The target was a gamma-glutamylcyclotransferase family protein from Hexapoda, possibly a single domain of it. The site considered here comprised helices and adjoining loops, with nonpolar side chains lying among charged ones.

Target sequence: MYVFVYGTLKRGCPNHYVIENKDNGAAEYVSDGKTKDLFPLIVTTKYEVPFLLDKRGHGKNVSGEIYKIDDKMLQFLDKFEHNPDVYIREEAEIEIIPPTNGHPKTVTAWIFVFHSFRDDLLDEEYFENYICNNYDVLRSISGKVSPEERKQLLDTLRKEIGS

Starting sequence of the 83-residue minibinder: GPPSRREELERDRAEFRRQAEALRRARDEERRRAAALGDEAAAERHLRAAQRRLPSQVVDLILDSFAKGLKSEKSEEIARALQ

Here is the predicted structure of the unmutated complex.
Amino acid sequence: MYVFVYGTLKRGCPNHYVIENKDNGAAEYVSDGKTKDLFPLIVTTKYEVPFLLDKRGHGKNVSGEIYKIDDKMLQFLDKFEHNPDVYIREEAEIEIIPPTNGHPKTVTAWIFVFHSFRDDLLDEEYFENYICNNYDVLRSISGKVSPEERKQLLDTLRKEIGS
Amino acid sequence: GPPSRREELERDRAEFRRQAEALRRARDEERRRAAALGDEAAAERHLRAAQRRLPSQVVDLILDSFAKGLKSEKSEEIARALQ
Repeated sequence: MYVFVYGTLKRGCPNHYVIENKDNGAAEYVSDGKTKDLFPLIVTTKYEVPFLLDKRGHGKNVSGEIYKIDDKMLQFLDKFEHNPDVYIREEAEIEIIPPTNGHPKTVTAWIFVFHSFRDDLLDEEYFENYICNNYDVLRSISGKVSPEERKQLLDTLRKEIGS
Repeated sequence: GPPSRREELERDRAEFRRQAEALRRARDEERRRAAALGDEAAAERHLRAAQRRLPSQVVDLILDSFAKGLKSEKSEEIARALQ
């Protein structure tokens, strides 16, 4: 099965070590890819954290990486992304980049989309591609934060405070 | 001698709490100031803009505390809550 990663799980990004850790399951890099549907990819907080919003048909065709994974890795990523509480796993058509022999080719891959978010996140700038400019600090945070603390942080970001 | 790792963490946590409390006080003062303006439409726009920024500002404080042992680098992050 395939997964498409567009944010901190990409090579050179702070959570890529999750993909590389064989205790989490098997993963093999297939190619770069781009979503066929539009998605809002936003980048927010002072450390420029990416979020792919669950609003298919809005935003841009998003660039990322395609990995072939086993069931063990998929189950690990479900837990890592707090599916279905914070992210939800959906299928998406991903165009393989570059085209094989000049012919466009697509695969169906799993993506994780950020859902039940406050509407004003849709007013943020939309990006095609995430570039990590804060690797060291984000990697350090990833190593220090429990899954429960991460979930609380994400809940704080996505929910309205006050009225 | 230099402070221990524990003492540094306690100092940073105290600073984080002071900054979080300052952010809350700034929000309350801005709410009161907006109510006193007499231009209800302008006050409402100002309050809504401030409320929209608040979740990200709280998240930024929390991220700073994780990255830097609960120490915020700059009070300017807290001052942004007043926009």

All structures and outcomes below were computed by a structure prediction model and may differ from real binding. Each step was compared with the template, meaning the best design up to that point. The first template was the starting design, which could not be placed reliably on the target.

## Step 1: E8R, R52E

The predicted effect of E8R in binder helix 1 and R52E in helix 2 was negative. Neither design had a dependable binding mode, so contacts could not explain the result, and both charge reversals were discarded.

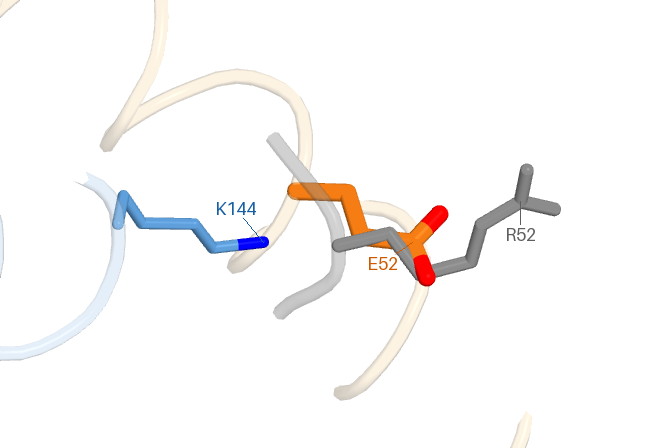
R52E and target Lys144, with the old binder laid onto the new pose (old side chain gray, new one orange, target residues blue). Here and below, any dashes link polar atoms that lie close in one sampled model; a bond that most other predictions lack is treated as absent in the text.

## Step 2: D60Y, L63M, D64F, K68W

With D60Y, L63M, D64F and K68W in helix 2, the design was expected to be a weaker binder. Three charged side chains became aromatic, but placement remained uncertain and offered no structural explanation. The starting design stayed the template.

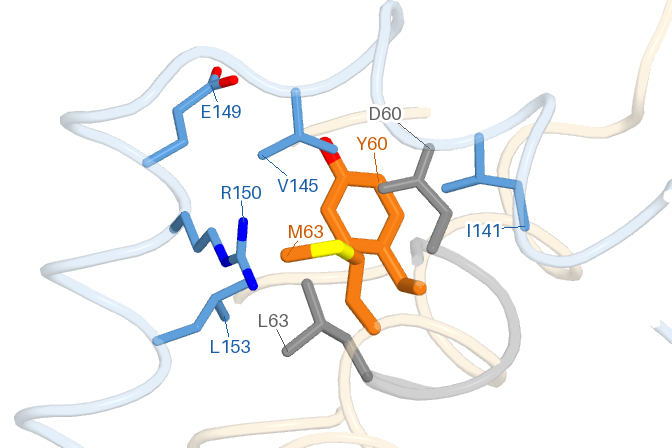
L63M and D60Y with target Ile141, Val145, Glu149, Arg150 and Leu153, the old binder overlaid on the new pose.

## Step 3: I62M

I62M in helix 2 was predicted to stabilize the complex and was kept. The binder now had a defined position, with its Met62 resting against target Gln152, Leu153 and Thr156. Methionine is longer and more flexible than isoleucine and may have fitted this helical surface more easily.

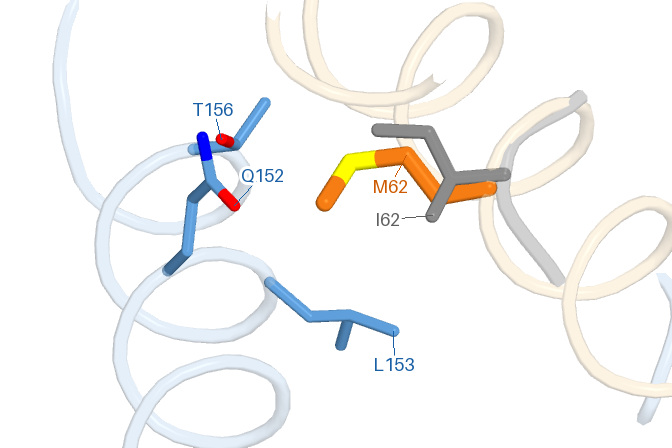
I62M beside target Gln152, Leu153 and Thr156.

## Step 4: A67Y

A67Y, late in helix 2, had a strongly negative predicted effect and was rejected. Binder Ala67 had touched target Ile141 and formed a backbone hydrogen bond with target Lys144, whereas the variant had no reliable placement. The much larger ring may have been hard to accommodate in this template.

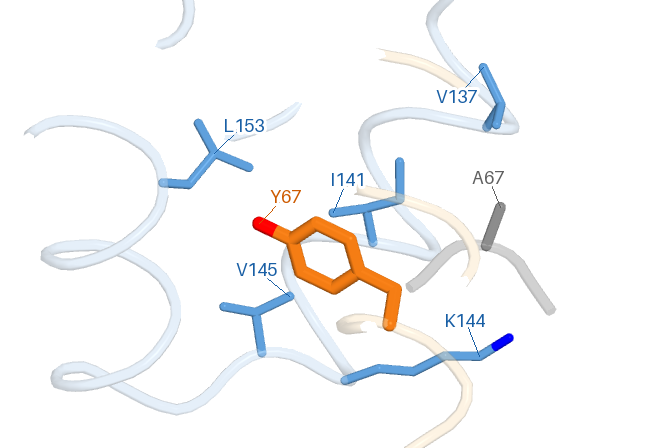
A67Y, laid onto the earlier pose, with target Val137, Ile141, Lys144, Val145 and Leu153.

## Step 5: D60S, F66L, A67Q, G69P

Together, D60S, F66L and A67Q in helix 2 and G69P in the following loop were predicted to destabilize the complex greatly. In the template, Asp60 lay against target Thr45 and Lys46 and hydrogen-bonded to the latter's backbone, while Phe66 covered target Ile141, Val145, Glu149 and Leu153. Binder Ala67 met target Ile141, and binder Gly69 grazed target Lys144.

The variant lost its defined binding mode and was dropped. Smaller side chains at 60 and 66, a polar one at 67 or a stiffened loop could each have contributed.

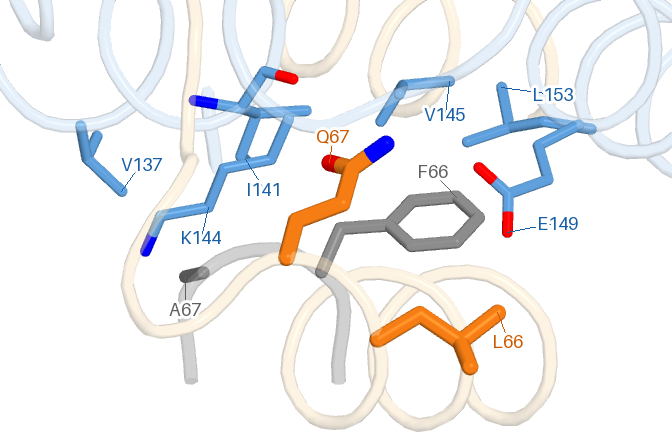
F66L and A67Q, laid onto the earlier pose, with target residues including Ile141, Val145 and Leu153.

## Step 6: D60K, M62Q

A much weaker binder was expected from D60K and M62Q, and neither was retained. The variant could no longer be positioned with confidence. Plausibly, binder Lys60 was repelled by target Lys46, or the polar Gln62 suited target Leu153 less well than methionine had, but the two effects were not separated.

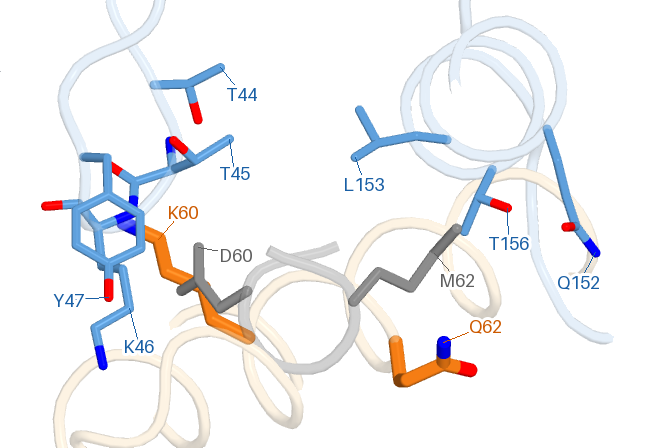
M62Q and D60K, laid onto the earlier pose, with target residues including Thr45, Lys46, Leu153 and Thr156.

## Step 7: R52L, V59M

For R52L and V59M in helix 2, the predicted effect was strongly negative, and the template stood. Binder Arg52 had contacted target Asp120 and made a backbone hydrogen bond to target Arg118, and binder Val59 had nestled among target Leu153, Thr156 and Leu157. Placement became uncertain, perhaps because methionine overfilled the valine's space or leucine matched the charged surface poorly.

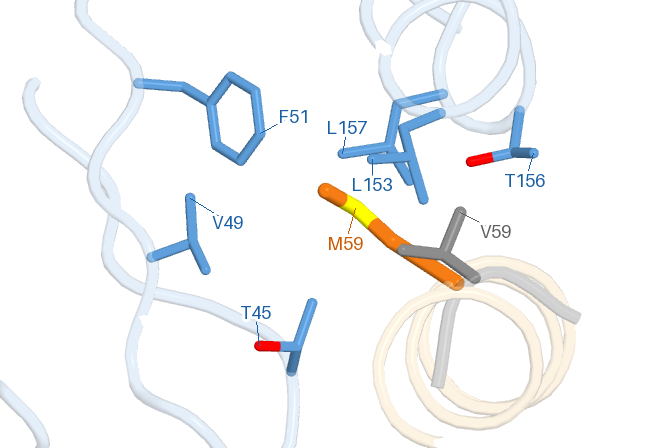
V59M with target Thr45, Val49, Phe51, Leu153, Thr156 and Leu157.

## Step 8: Q51R, P55Q

For Q51R and P55Q in helix 2, the predicted effect was positive, and both entered the template. Binder Gln51 had lacked a lasting contact, whereas Arg51 reached target Ile161 and Gly162. Binder Gln55 preserved the proline's contacts with target Arg118 and Ile161 and added hydrogen bonds to the target backbone at Thr156 and Lys159.

These gains apparently outweighed the withdrawal of binder Leu54 and Val58 from target Ile161, and of Val58 from target Thr156. Removing a proline may also have steadied the helix.

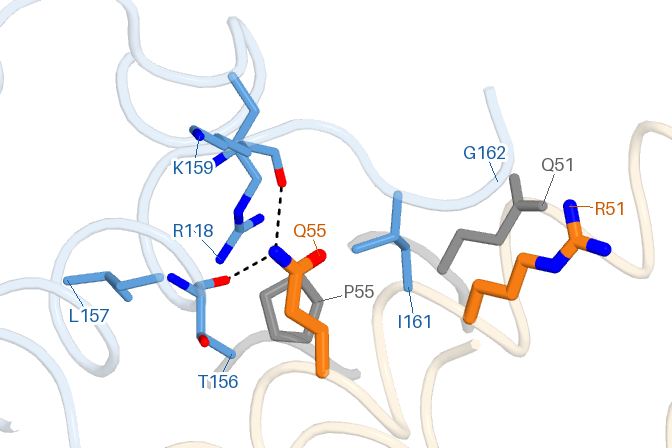
P55Q and Q51R with target Arg118, Thr156, Leu157, Lys159, Ile161 and Gly162.

## Step 9: F66M, A79E

F66M in helix 2 and A79E in helix 3 were expected to give a stronger binder and were adopted. Binder Met66 touched the same target residues as phenylalanine had, while position 79 gave up a marginal contact with target Gln152 and Thr156. Elsewhere, binder Gln55 gained a hydrogen bond to target Arg118, and target Glu149 exchanged its contacts with binder Ser72 for a salt bridge to binder Lys74. The benefit may therefore have been indirect.

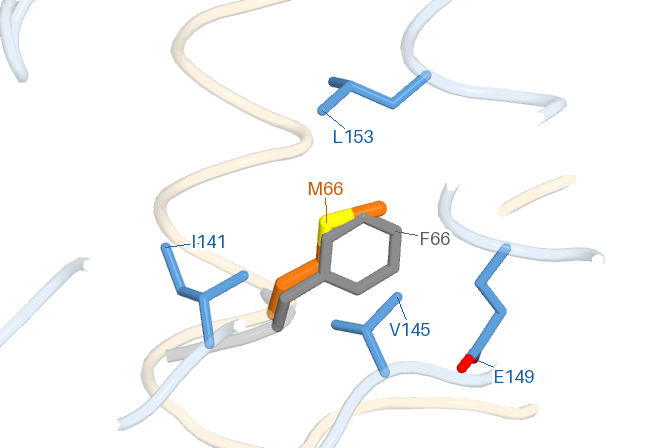
F66M among target Ile141, Val145, Glu149 and Leu153.

## Step 10: K71N

K71N in helix 3 left predicted binding essentially unchanged, so the template was not updated. Binder Lys71 had hydrogen-bonded to the backbone of target Lys144, whereas Asn71 touched and hydrogen-bonded to target Glu149. The salt bridge from binder Lys74 disappeared, as did a hydrogen bond from binder Ser75 to target Gln152, suggesting that gains and losses cancelled.

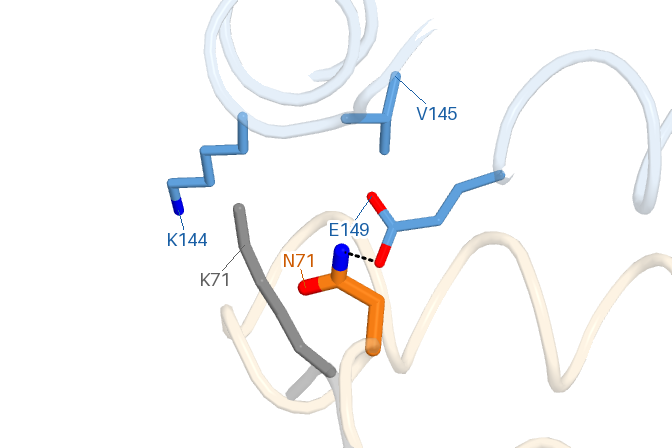
K71N near target Lys144, Val145 and Glu149.

## Step 11: R52F, A67Y, K71N, K74F

The combination of R52F, A67Y, K71N and K74F was predicted to stabilize the complex and became the template. Binder Arg52 had formed a salt bridge with target Asp120 but sat near the like-charged target Arg118. Phe52 instead lay against target Arg118, Asp120 and Glu160, with a backbone hydrogen bond to Arg118, and probably relieved that repulsion. Nearby, binder Arg48 gained salt bridges to target Asp119 and Glu160, and binder Ser56 replaced Gln55 in hydrogen-bonding to target Arg118.

Binder Tyr67 spread over target Val137, Ser140 and Ile141 and kept the backbone bond to target Lys144. Binder Asn71 hydrogen-bonded to target Glu149, while position 74 lost its salt bridge to that residue. Since A67Y alone had been strongly unfavorable, its accommodation seemed to depend on the other substitutions made here or since step 4.

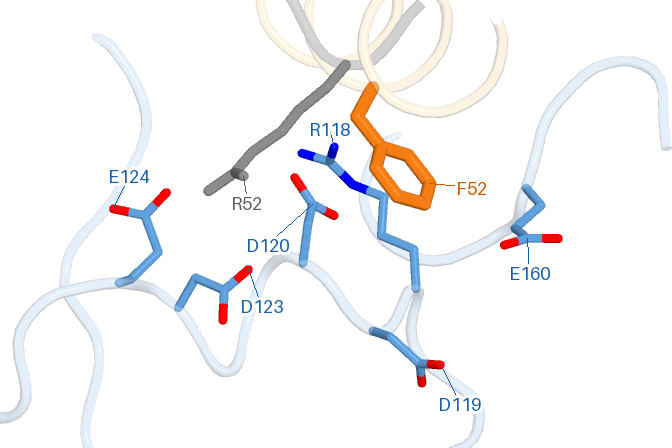
R52F with target Arg118, Asp119, Asp120, Asp123, Glu124 and Glu160.

## Step 12: E8R, A14R, D64E, S65L

E8R and A14R in helix 1, with D64E and S65L in helix 2, had a positive predicted effect and were carried forward. Of these positions, only 64 consistently met the target. Binder Glu64 kept the packing and salt bridge with target Lys46 but lost a hydrogen bond to target Tyr47. Binder Arg48 also gained packing against target Glu160, yet the contacts did not clearly explain the improvement.

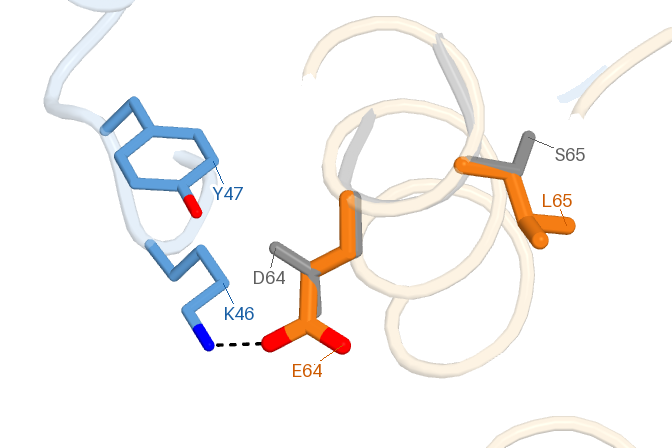
D64E and S65L with target Lys46 and Tyr47.

## Step 13: A41E, S72R

The design carrying A41E in helix 2 and S72R in helix 3 was expected to be a stronger binder and replaced the template. Neither position had been steadily engaged in the preceding template, and binder Glu41 remained uninvolved. Binder Arg72 formed a salt bridge with target Glu149, making its added reach and positive charge a plausible, though not isolated, cause.

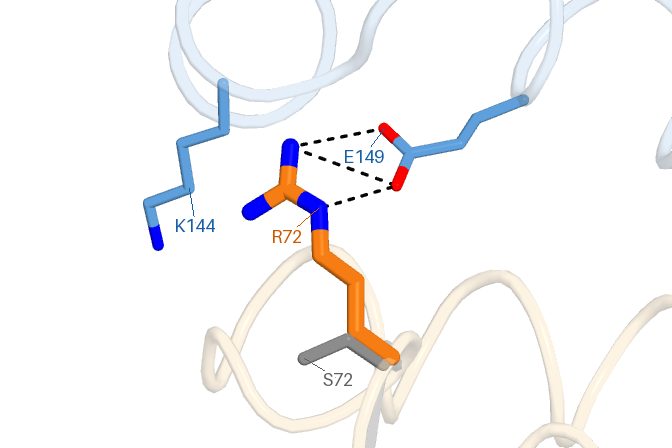
S72R near target Lys144 and Glu149.

## Step 14: R51E, F52W, L63V, M66P

R51E, F52W, L63V and M66P were predicted to destabilize the complex severely and were discarded. No trustworthy binding mode remained. Binder Arg51 had by now paired with target Glu160, which glutamate would tend to repel, and binder Leu63 had reached target Thr45, Tyr47 and Leu153, which valine might not. Proline could have distorted helix 2 at the nonpolar patch, and tryptophan could have crowded position 52.

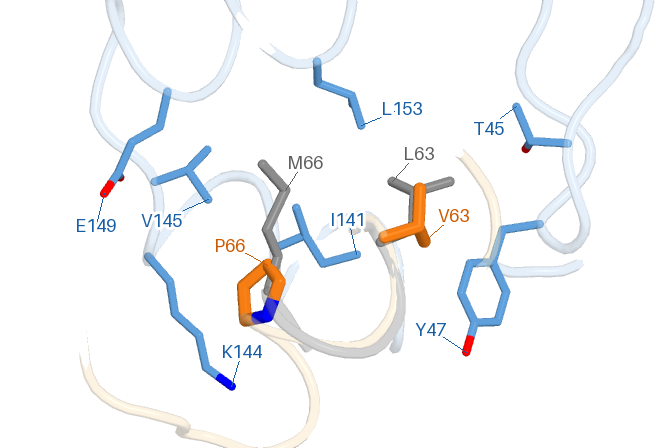
M66P and L63V, laid onto the earlier pose, with target residues including Tyr47, Ile141, Val145 and Leu153.

## Step 15: R51Q, F52E, Q55S, E64K

The predicted effect of R51Q, F52E, Q55S and E64K was strongly negative, leaving the template unchanged. The variant could not be placed reliably. On the template's geometry, binder Gln51 would lack the charge to pair with target Glu160, and binder Ser55 might fall short of the target backbone. Binder Glu52 would face target Asp120 and Glu160, and binder Lys64 would face target Lys46, so repulsion may also have contributed.

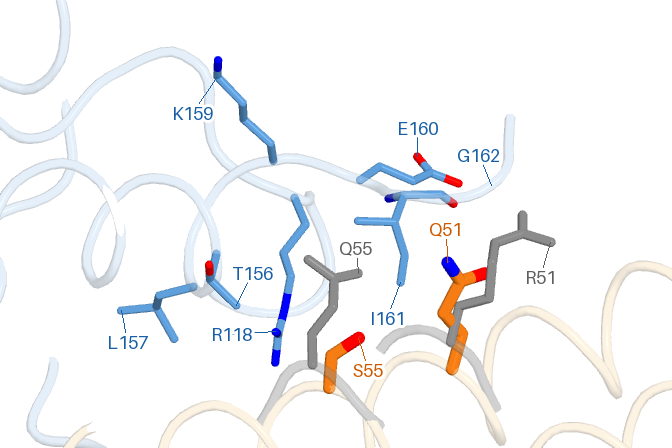
Q55S and R51Q, laid onto the earlier pose, with target residues including Thr156, Lys159, Glu160 and Ile161.

## Final design

The best design was that of step 13, which was expected to be a far stronger binder than the start and had a confidently predicted interface. It carried E8R, A14R, A41E, Q51R, R52F, P55Q, I62M, D64E, S65L, F66M, A67Y, K71N, S72R, K74F and A79E.

Final sequence: GPPSRRERLERDRREFRRQAEALRRARDEERRRAAALGDEEAAERHLRAARFRLQSQVVDLMLELMYKGLNREFSEEIERALQ

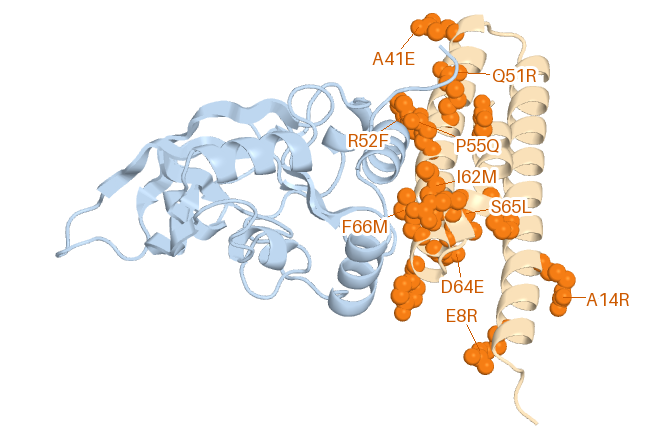
The final complex, with the target pale blue, the binder pale orange and side chains differing from the start as orange spheres.

## What the predictions favored

The predictions favored an interface carried mainly by binder helix 2. At its center, nonpolar Val59, Met62, Leu63 and Met66 surrounded target Leu153, with phenylalanine also accommodated at 66. Methionine at 62 was the only improvement isolated by a single substitution. Binder Leu82 added packing on target Thr156 and Ile161, while Tyr67 extended the patch only in a suitable sequence background.

Around this core, the favored side chains complemented the target's polar groups. Acidic residues at binder positions 60 and 64 faced target Lys46, arginines at 48 and 51 paired with target Glu160, and binder Asn71 and Arg72 engaged target Glu149. Glutamine at 55 reached the target backbone, and phenylalanine at 52 lay across the mixed charges of target Arg118 and Asp120.

The predictions disfavored variants with lysine at binder position 60 or 64, glutamate at 51 or 52, or proline at 66 or 69. The same held for a longer residue at 59, a polar one at 62, serine at 55 and valine at 63. All of these came in combination with other substitutions, so their individual costs remained inferences.